Biochemist: A glutamate on a loop of our target meets the backbone of an antibody's CDR-H3. The target is an AsnC family transcriptional regulator from Loktanella, and the binder is an Fv, numbered sequentially along each chain.

The target sequence is: MTTCVFVQIRCTPGTTYDVADAIALREIHSELYSTSGDFDLLMKAYVPTDRDVGHFINESVAGIKGIERTLTTLTFKAF

The starting Fv is: VH: EVQLVESGGGLIQPGGSLRLSCVVSGFNIDSFSLSWIRQAPGKGLEWVSVIVIGGGIYYADSVKGRFTISRDSSQNTLYLQMNSLRAEDTAVYYCARGSRIFDAWGQGTLVTVSS VL: DIQMTQSPSPLSASVGDRVTITCQASQDIDSNVNWYQQKPGKAPKLLIHDAKNRVAGVPSRFSGSGSGTDFTFTISSLQPEDIATYYCQQSSEYPITFGGGTKVEIK

Co-folded model of the target and the binder:
């Protein structure tokens, strides 16, 4: 069983496509978009319910060069 | 550095059993999908099994019911329990990181099934 | 099951030649194809994922293209170290399947 989260990712200037490719290789996301504003990427992902969400996301992106910060939003209900 | 190291291969008679191990390092085994892929001598690659993030498990039809994939998170180890082995199971067995894109591979362990 | 038909096999070419390997899927798989290089006695190495995306560190002479059922892998100028067997692999559905391989040799 999994829970849906959205992760906003801020990338070092010039690295956004490299970060997106690294995420794709790790098979983390169900959806991944470039975005405007304070963050560069928006990722939709499913985290196993028996795992700490913050720890899981951090481990999943560990070692990817160019990630400056992430902001994870939990979801509770789809409409 | 991402590493995957297989072990447990050897010579076995038809009908026998072997357990393969794959010790991983450089990543958390629970945060990635992991697969077994095999290659018969002089032949191409054949996908065998996967354990996906969240615990979903899939097998190739040729091994379903005979092989069991599992993992031990505390040991960072992936396993393949192979029962009722047949001559056509003779291959080098690779563990690989991924479920659809295999971006890191071990060097393989040879399983030979022969009378 | 999705069959991946790979050609040519084998292939001989000279250093500096443009080498083209094709892979045909038995059904539409969008861009869900990956390409691997395998040198004798070694594990496969991922070169291209999702039809076109070169893995970091892979030389720019390697490229991929295609969508739907027809996919192409190209080495723009063959080097001696490129002697290997190349495999396509569909990632659209289980069971995951590979092409039969193309052994590339220097003539």

How do they fit together?

Structural biologist: Every structure and binding effect here is a computed prediction, with nothing measured at the bench. That glutamate, target Glu27, hydrogen bonds to the backbone of heavy Ser99, Arg100 and Ile101. CDR-H1 reaches target Arg26, Arg51 and Glu59, while heavy Ile53 rests against target Pro48 and Phe56. Light His49 meets the target helix carrying Asp21 and Leu25.

Biochemist: What does heavy Gly54 to Tyr do?

Structural biologist: The predicted effect is negative. This CDR-H2 glycine only grazes target Pro48, and the variant cannot be placed reliably. The loop may need glycine's flexibility or lack room for a ring.

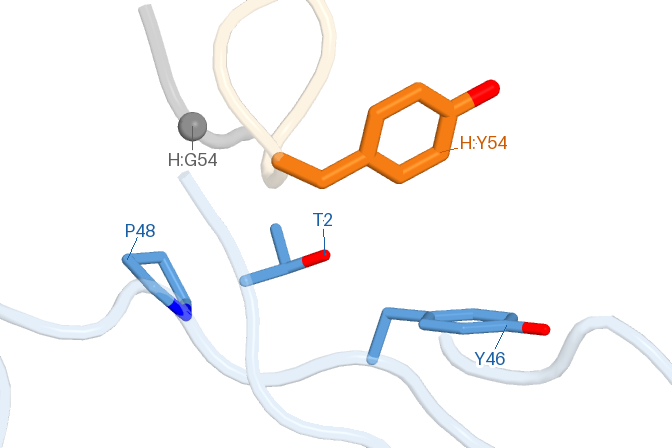
Heavy Gly54 to Tyr near target Thr2, Tyr46 and Pro48, with the old residue gray, the new one orange and the target's residues blue. These views use one predicted model apiece and draw its polar contacts as dashes; the discussion ignores those that don't recur across predictions.

Biochemist: And heavy Asp103 to Lys with light Asn53 to Asp?

Structural biologist: That variant is predicted to bind more weakly. Heavy Asp103 in CDR-H3 brushes target Leu25, and light Asn53 in CDR-L2 brushes target Asp21. The new contacts are uncertain. An added carboxylate might repel Asp21, but either mutation could be responsible.

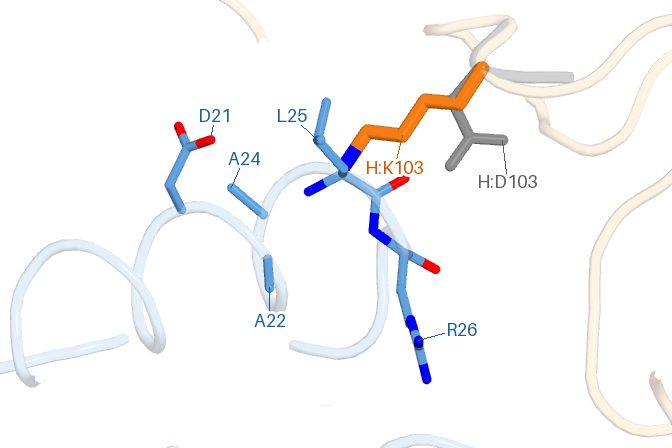
Heavy Asp103 to Lys, overlaid on the earlier pose, near target Asp21, Leu25 and Arg26.

Biochemist: What about light His49 to Asn?

Structural biologist: Its predicted effect is negative, so the starting design remains the incumbent, our best so far. This framework histidine hydrogen bonds to target Asp21 and lies against Leu25. Asparagine yields no dependable pose; plausibly, a short amide cannot match the ring's combination of reach and packing surface.

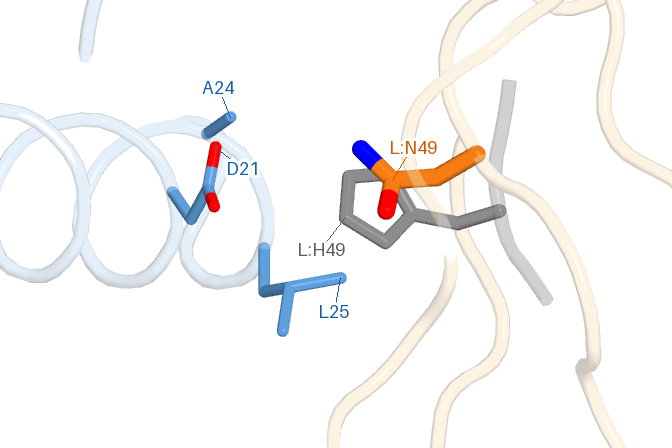
Light His49 to Asn beside target Asp21, Ala24 and Leu25.

Biochemist: How do heavy Asn28 to Thr, Ser31 to Asn and Asp103 to Ser fare together?

Structural biologist: They give a new incumbent, predicted to bind far more tightly. In CDR-H1, Thr28 largely gives up the hydrogen bond and packing that Asn28 has with target Glu59. Heavy Asn31, however, keeps serine's bond to Glu59, adds one to target Arg51 and leans on Phe56. An amide both donates and accepts hydrogen bonds, which suits a spot between opposite charges.

Heavy Ser103 bonds to the backbone of target Leu25 and nestles against that residue, which aspartate hardly reaches. Light Val55 also gains contact with Leu25. Removing a charge beside leucine may help, though no mutation can be credited alone.

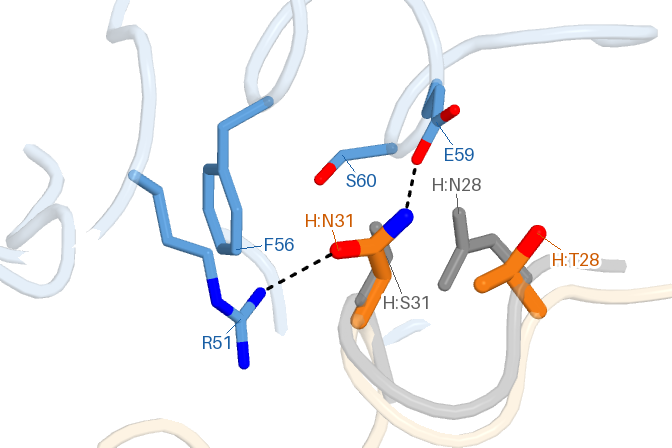
Heavy Ser31 to Asn and Asn28 to Thr with target Arg51, Phe56, Glu59 and Ser60.

Biochemist: From there, what follows from heavy Asn31 to Val and Phe32 to Arg?

Structural biologist: The predicted effect is strongly negative. No trustworthy pose emerges, but valine cannot make Asn31's side-chain hydrogen bonds to target Arg51 and Glu59. Heavy Phe32 lies against target Arg26, so arginine there could also replace packing with repulsion.

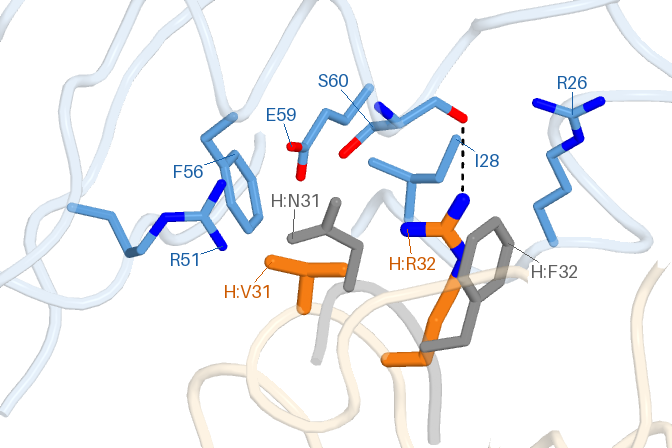
Heavy Asn31 to Val and Phe32 to Arg among target Arg26, Arg51, Phe56 and Glu59.

Biochemist: Suppose we take heavy Arg100 to Lys and light Asn53 to Lys.

Structural biologist: This variant is predicted to bind more tightly, and both mutations carry forward. The contacts don't explain why: heavy Lys100 keeps the backbone bond to target Glu27, and light Lys53, like asparagine, only skims target Asp21. Longer-range attraction to Asp21 would fit the earlier loss with aspartate at light position 53, but neither substitution appears alone.

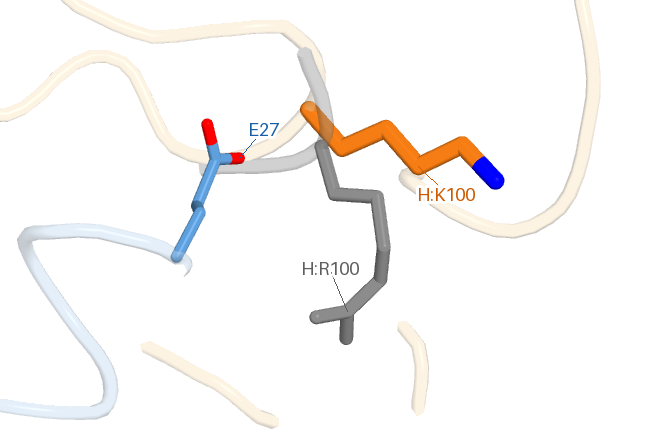
Heavy Arg100 to Lys beside target Glu27.

Biochemist: What happens with heavy Gly98 to Glu and Ser103 to Ala?

Structural biologist: The Fv is predicted to bind far more weakly. In the incumbent, heavy Gly98 just reaches target Glu27, and heavy Ser103 now makes only glancing contact with target Leu25. The variant's placement is unresolved. Glutamate could crowd CDR-H3 and repel Glu27, while alanine removes a hydroxyl capable of hydrogen bonding.

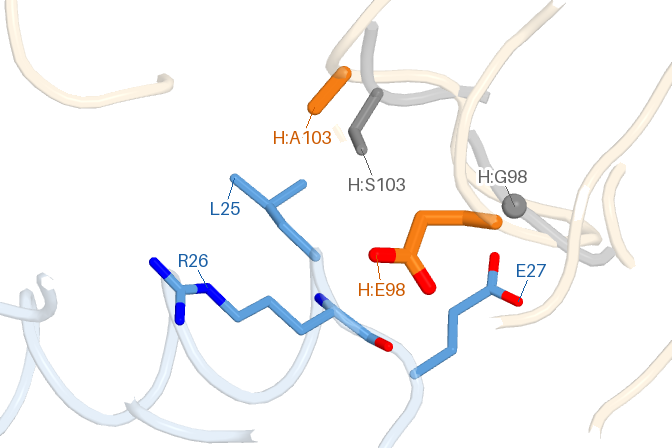
Heavy Gly98 to Glu and Ser103 to Ala near target Leu25, Arg26 and Glu27.

Biochemist: And heavy Thr28 to Gly with Ser103 to Gly?

Structural biologist: Here the predicted effect is negative. Their faint contacts, with target Glu59 and Leu25 respectively, no longer persist. Glycines may also loosen the loops, making them costlier to order on binding.

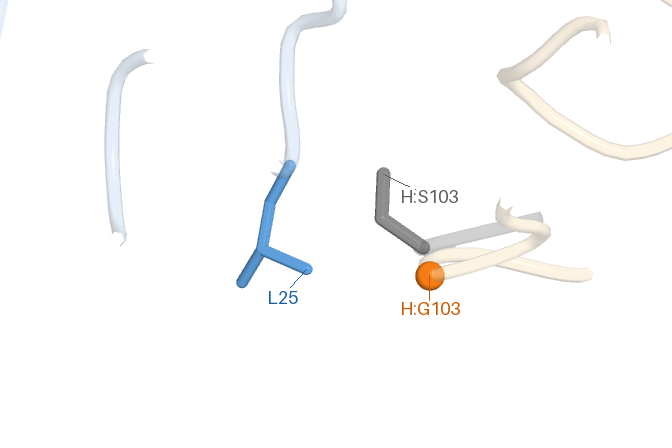
Heavy Ser103 to Gly beside target Leu25.

Biochemist: What of heavy Ile53 to Met, Arg97 to Leu and Ser103 to Asp?

Structural biologist: That combination has a large negative predicted effect. Heavy Arg97 in CDR-H3 sits near target Arg26, so leucine might relieve repulsion. But the variant also replaces the isoleucine fitted against target Pro48 and Phe56 and restores a charge near Leu25. Without a reliable pose, I cannot divide the blame.

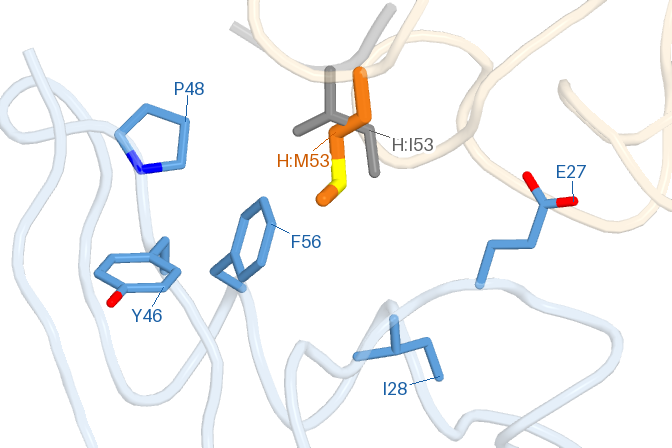
Heavy Ile53 to Met near target Tyr46, Pro48 and Phe56.

Biochemist: How about light His49 to Leu, Arg54 to His and Ala56 to Ile?

Structural biologist: The variant is predicted to bind much more weakly than the incumbent. Light His49 hydrogen bonds to target Asp21 and presses against both it and Leu25. In CDR-L2, Arg54 has marginal contact with Asp21, and Ala56 has no lasting partner. The new arrangement is uncertain, but leucine cannot supply that hydrogen bond, and losing arginine may reduce attraction to the aspartate.

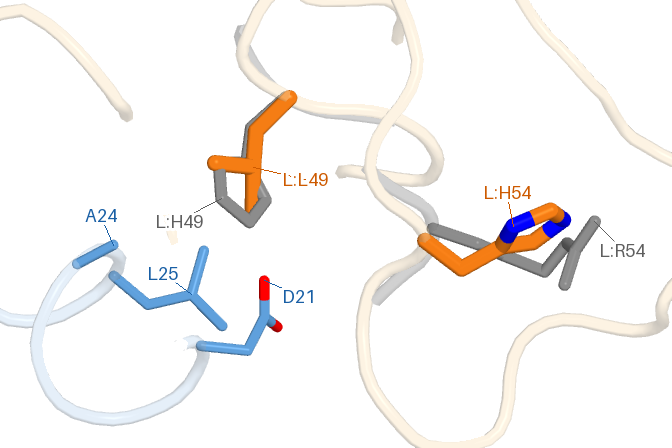
Light His49 to Leu and Arg54 to His, overlaid on the earlier pose, with target Asp21, Ala24 and Leu25.

Biochemist: What does heavy Ser33 to Asn do?

Structural biologist: The predicted effect is positive, and this becomes the incumbent. Serine at this CDR-H1 position scarcely reaches target Glu27, whereas asparagine hydrogen bonds to it. The longer side chain seems to close the gap, bringing another donor to the glutamate already held by CDR-H3.

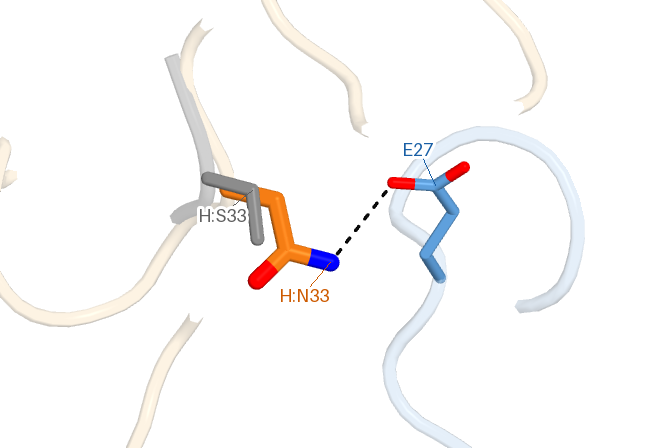
Heavy Ser33 to Asn beside target Glu27.

Biochemist: And heavy Ser99 to Ala?

Structural biologist: Predicted binding is essentially unchanged, and the incumbent keeps serine. Alanine loses the side-chain hydrogen bond to target Glu27 but retains the backbone one. The hydroxyl apparently adds little, perhaps because its bond only repays the cost of leaving water.

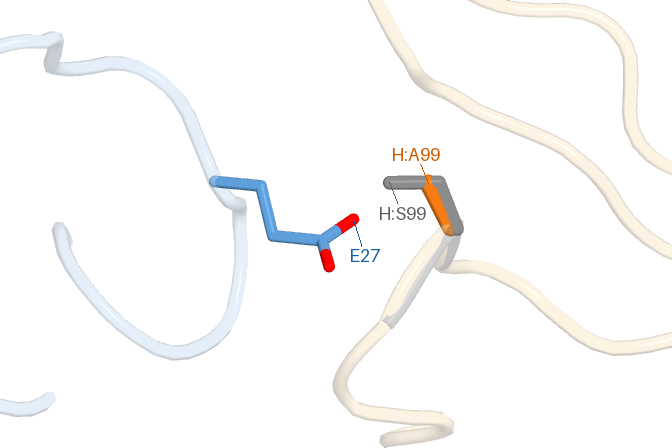
Heavy Ser99 to Ala beside target Glu27.

Biochemist: How does heavy Ile53 to Phe compare?

Structural biologist: It is predicted to bind more weakly. Both side chains sit against target Pro48 and Phe56, so the contacts alone offer no explanation. I infer that branched isoleucine fits this hydrophobic patch better than a larger, flat ring.

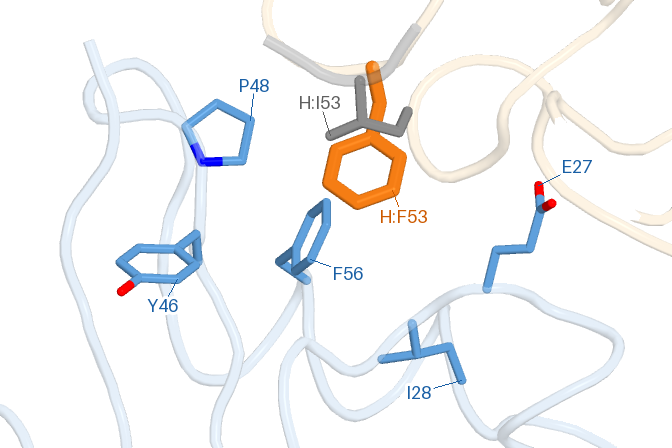
Heavy Ile53 to Phe near target Tyr46, Pro48 and Phe56.

Biochemist: What about heavy Ile53 to Thr with Ser99 to Val?

Structural biologist: The predicted effect is sharply negative. Smaller, polar threonine loses the packing against target Pro48 and Phe56, and valine keeps only the backbone bond to target Glu27. Since alanine suggests that the Ser99 hydroxyl is dispensable, I suspect the lost packing, although valine's bulk could contribute.

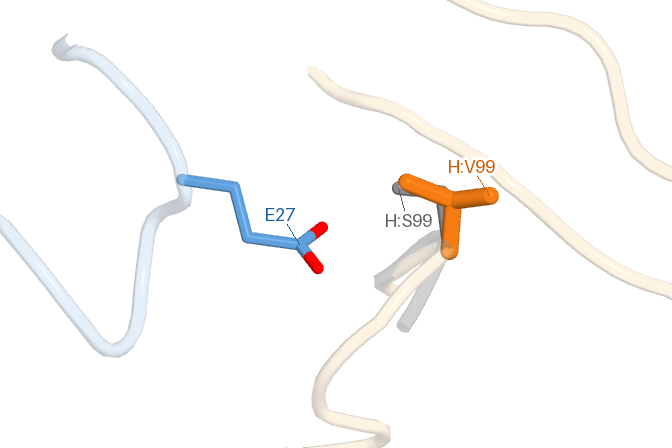
Heavy Ser99 to Val beside target Glu27.

Biochemist: And heavy Ile53 to Phe, Ser99 to Ala and Ile101 to Leu?

Structural biologist: This variant is predicted to bind more weakly, so the incumbent stays. Heavy Phe53 still meets target Pro48 and Phe56, and heavy Ala99 retains just its backbone bond to target Glu27. Heavy Leu101 keeps its own backbone bond and adds packing against target Leu25 and Glu27. The result resembles phenylalanine alone, suggesting that the extra packing does not offset that mutation.

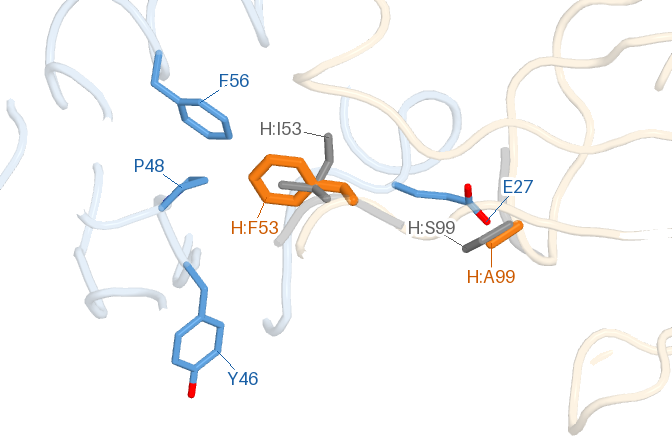
Heavy Ile53 to Phe and Ser99 to Ala with target Glu27, Tyr46, Pro48 and Phe56.

Biochemist: Which design comes out best overall?

Structural biologist: The one carrying heavy Asn28 to Thr, Ser31 to Asn, Ser33 to Asn, Arg100 to Lys and Asp103 to Ser, plus light Asn53 to Lys. It is predicted to bind far more tightly than the start, with a confidently modelled interface.

Its sequence is: VH: EVQLVESGGGLIQPGGSLRLSCVVSGFTIDNFNLSWIRQAPGKGLEWVSVIVIGGGIYYADSVKGRFTISRDSSQNTLYLQMNSLRAEDTAVYYCARGSKIFSAWGQGTLVTVSS VL: DIQMTQSPSPLSASVGDRVTITCQASQDIDSNVNWYQQKPGKAPKLLIHDAKKRVAGVPSRFSGSGSGTDFTFTISSLQPEDIATYYCQQSSEYPITFGGGTKVEIK

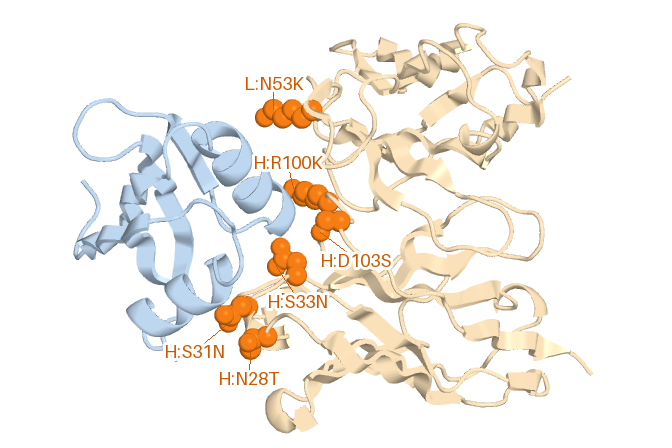
The whole final complex, with the target pale blue, the binder pale orange and side chains that differ from the start as orange spheres.

Biochemist: So what does this target want from a binder?

Structural biologist: The predictions favor hydrogen-bond donors around target Glu27: the backbone of heavy positions 99 to 101, joined by asparagine at heavy 33. Serine or alanine serves at heavy 99. For target Pro48 and Phe56, they favor a branched hydrophobic side chain, isoleucine, at heavy 53. For target Asp21 and Leu25, they favor histidine at light 49, which both bonds and packs.

Other preferences rest on combined mutations. In the final model, neutral polar side chains supply hydrogen bonds: heavy Thr28 to target Glu59, heavy Asn31 to target Arg51, and heavy Ser103 to the backbone of target Leu25. Heavy Phe32 offers a ring to target Arg26, and the lysines at heavy 100 and light 53 are favored as a pair.

The predictions argue against tyrosine at heavy 54, phenylalanine at heavy 53 and replacing light His49. More tentatively, they disfavor a small polar residue at heavy 53, acidic side chains near target Glu27 or Asp21, charge at heavy 103, and further positive charge beside target Arg26.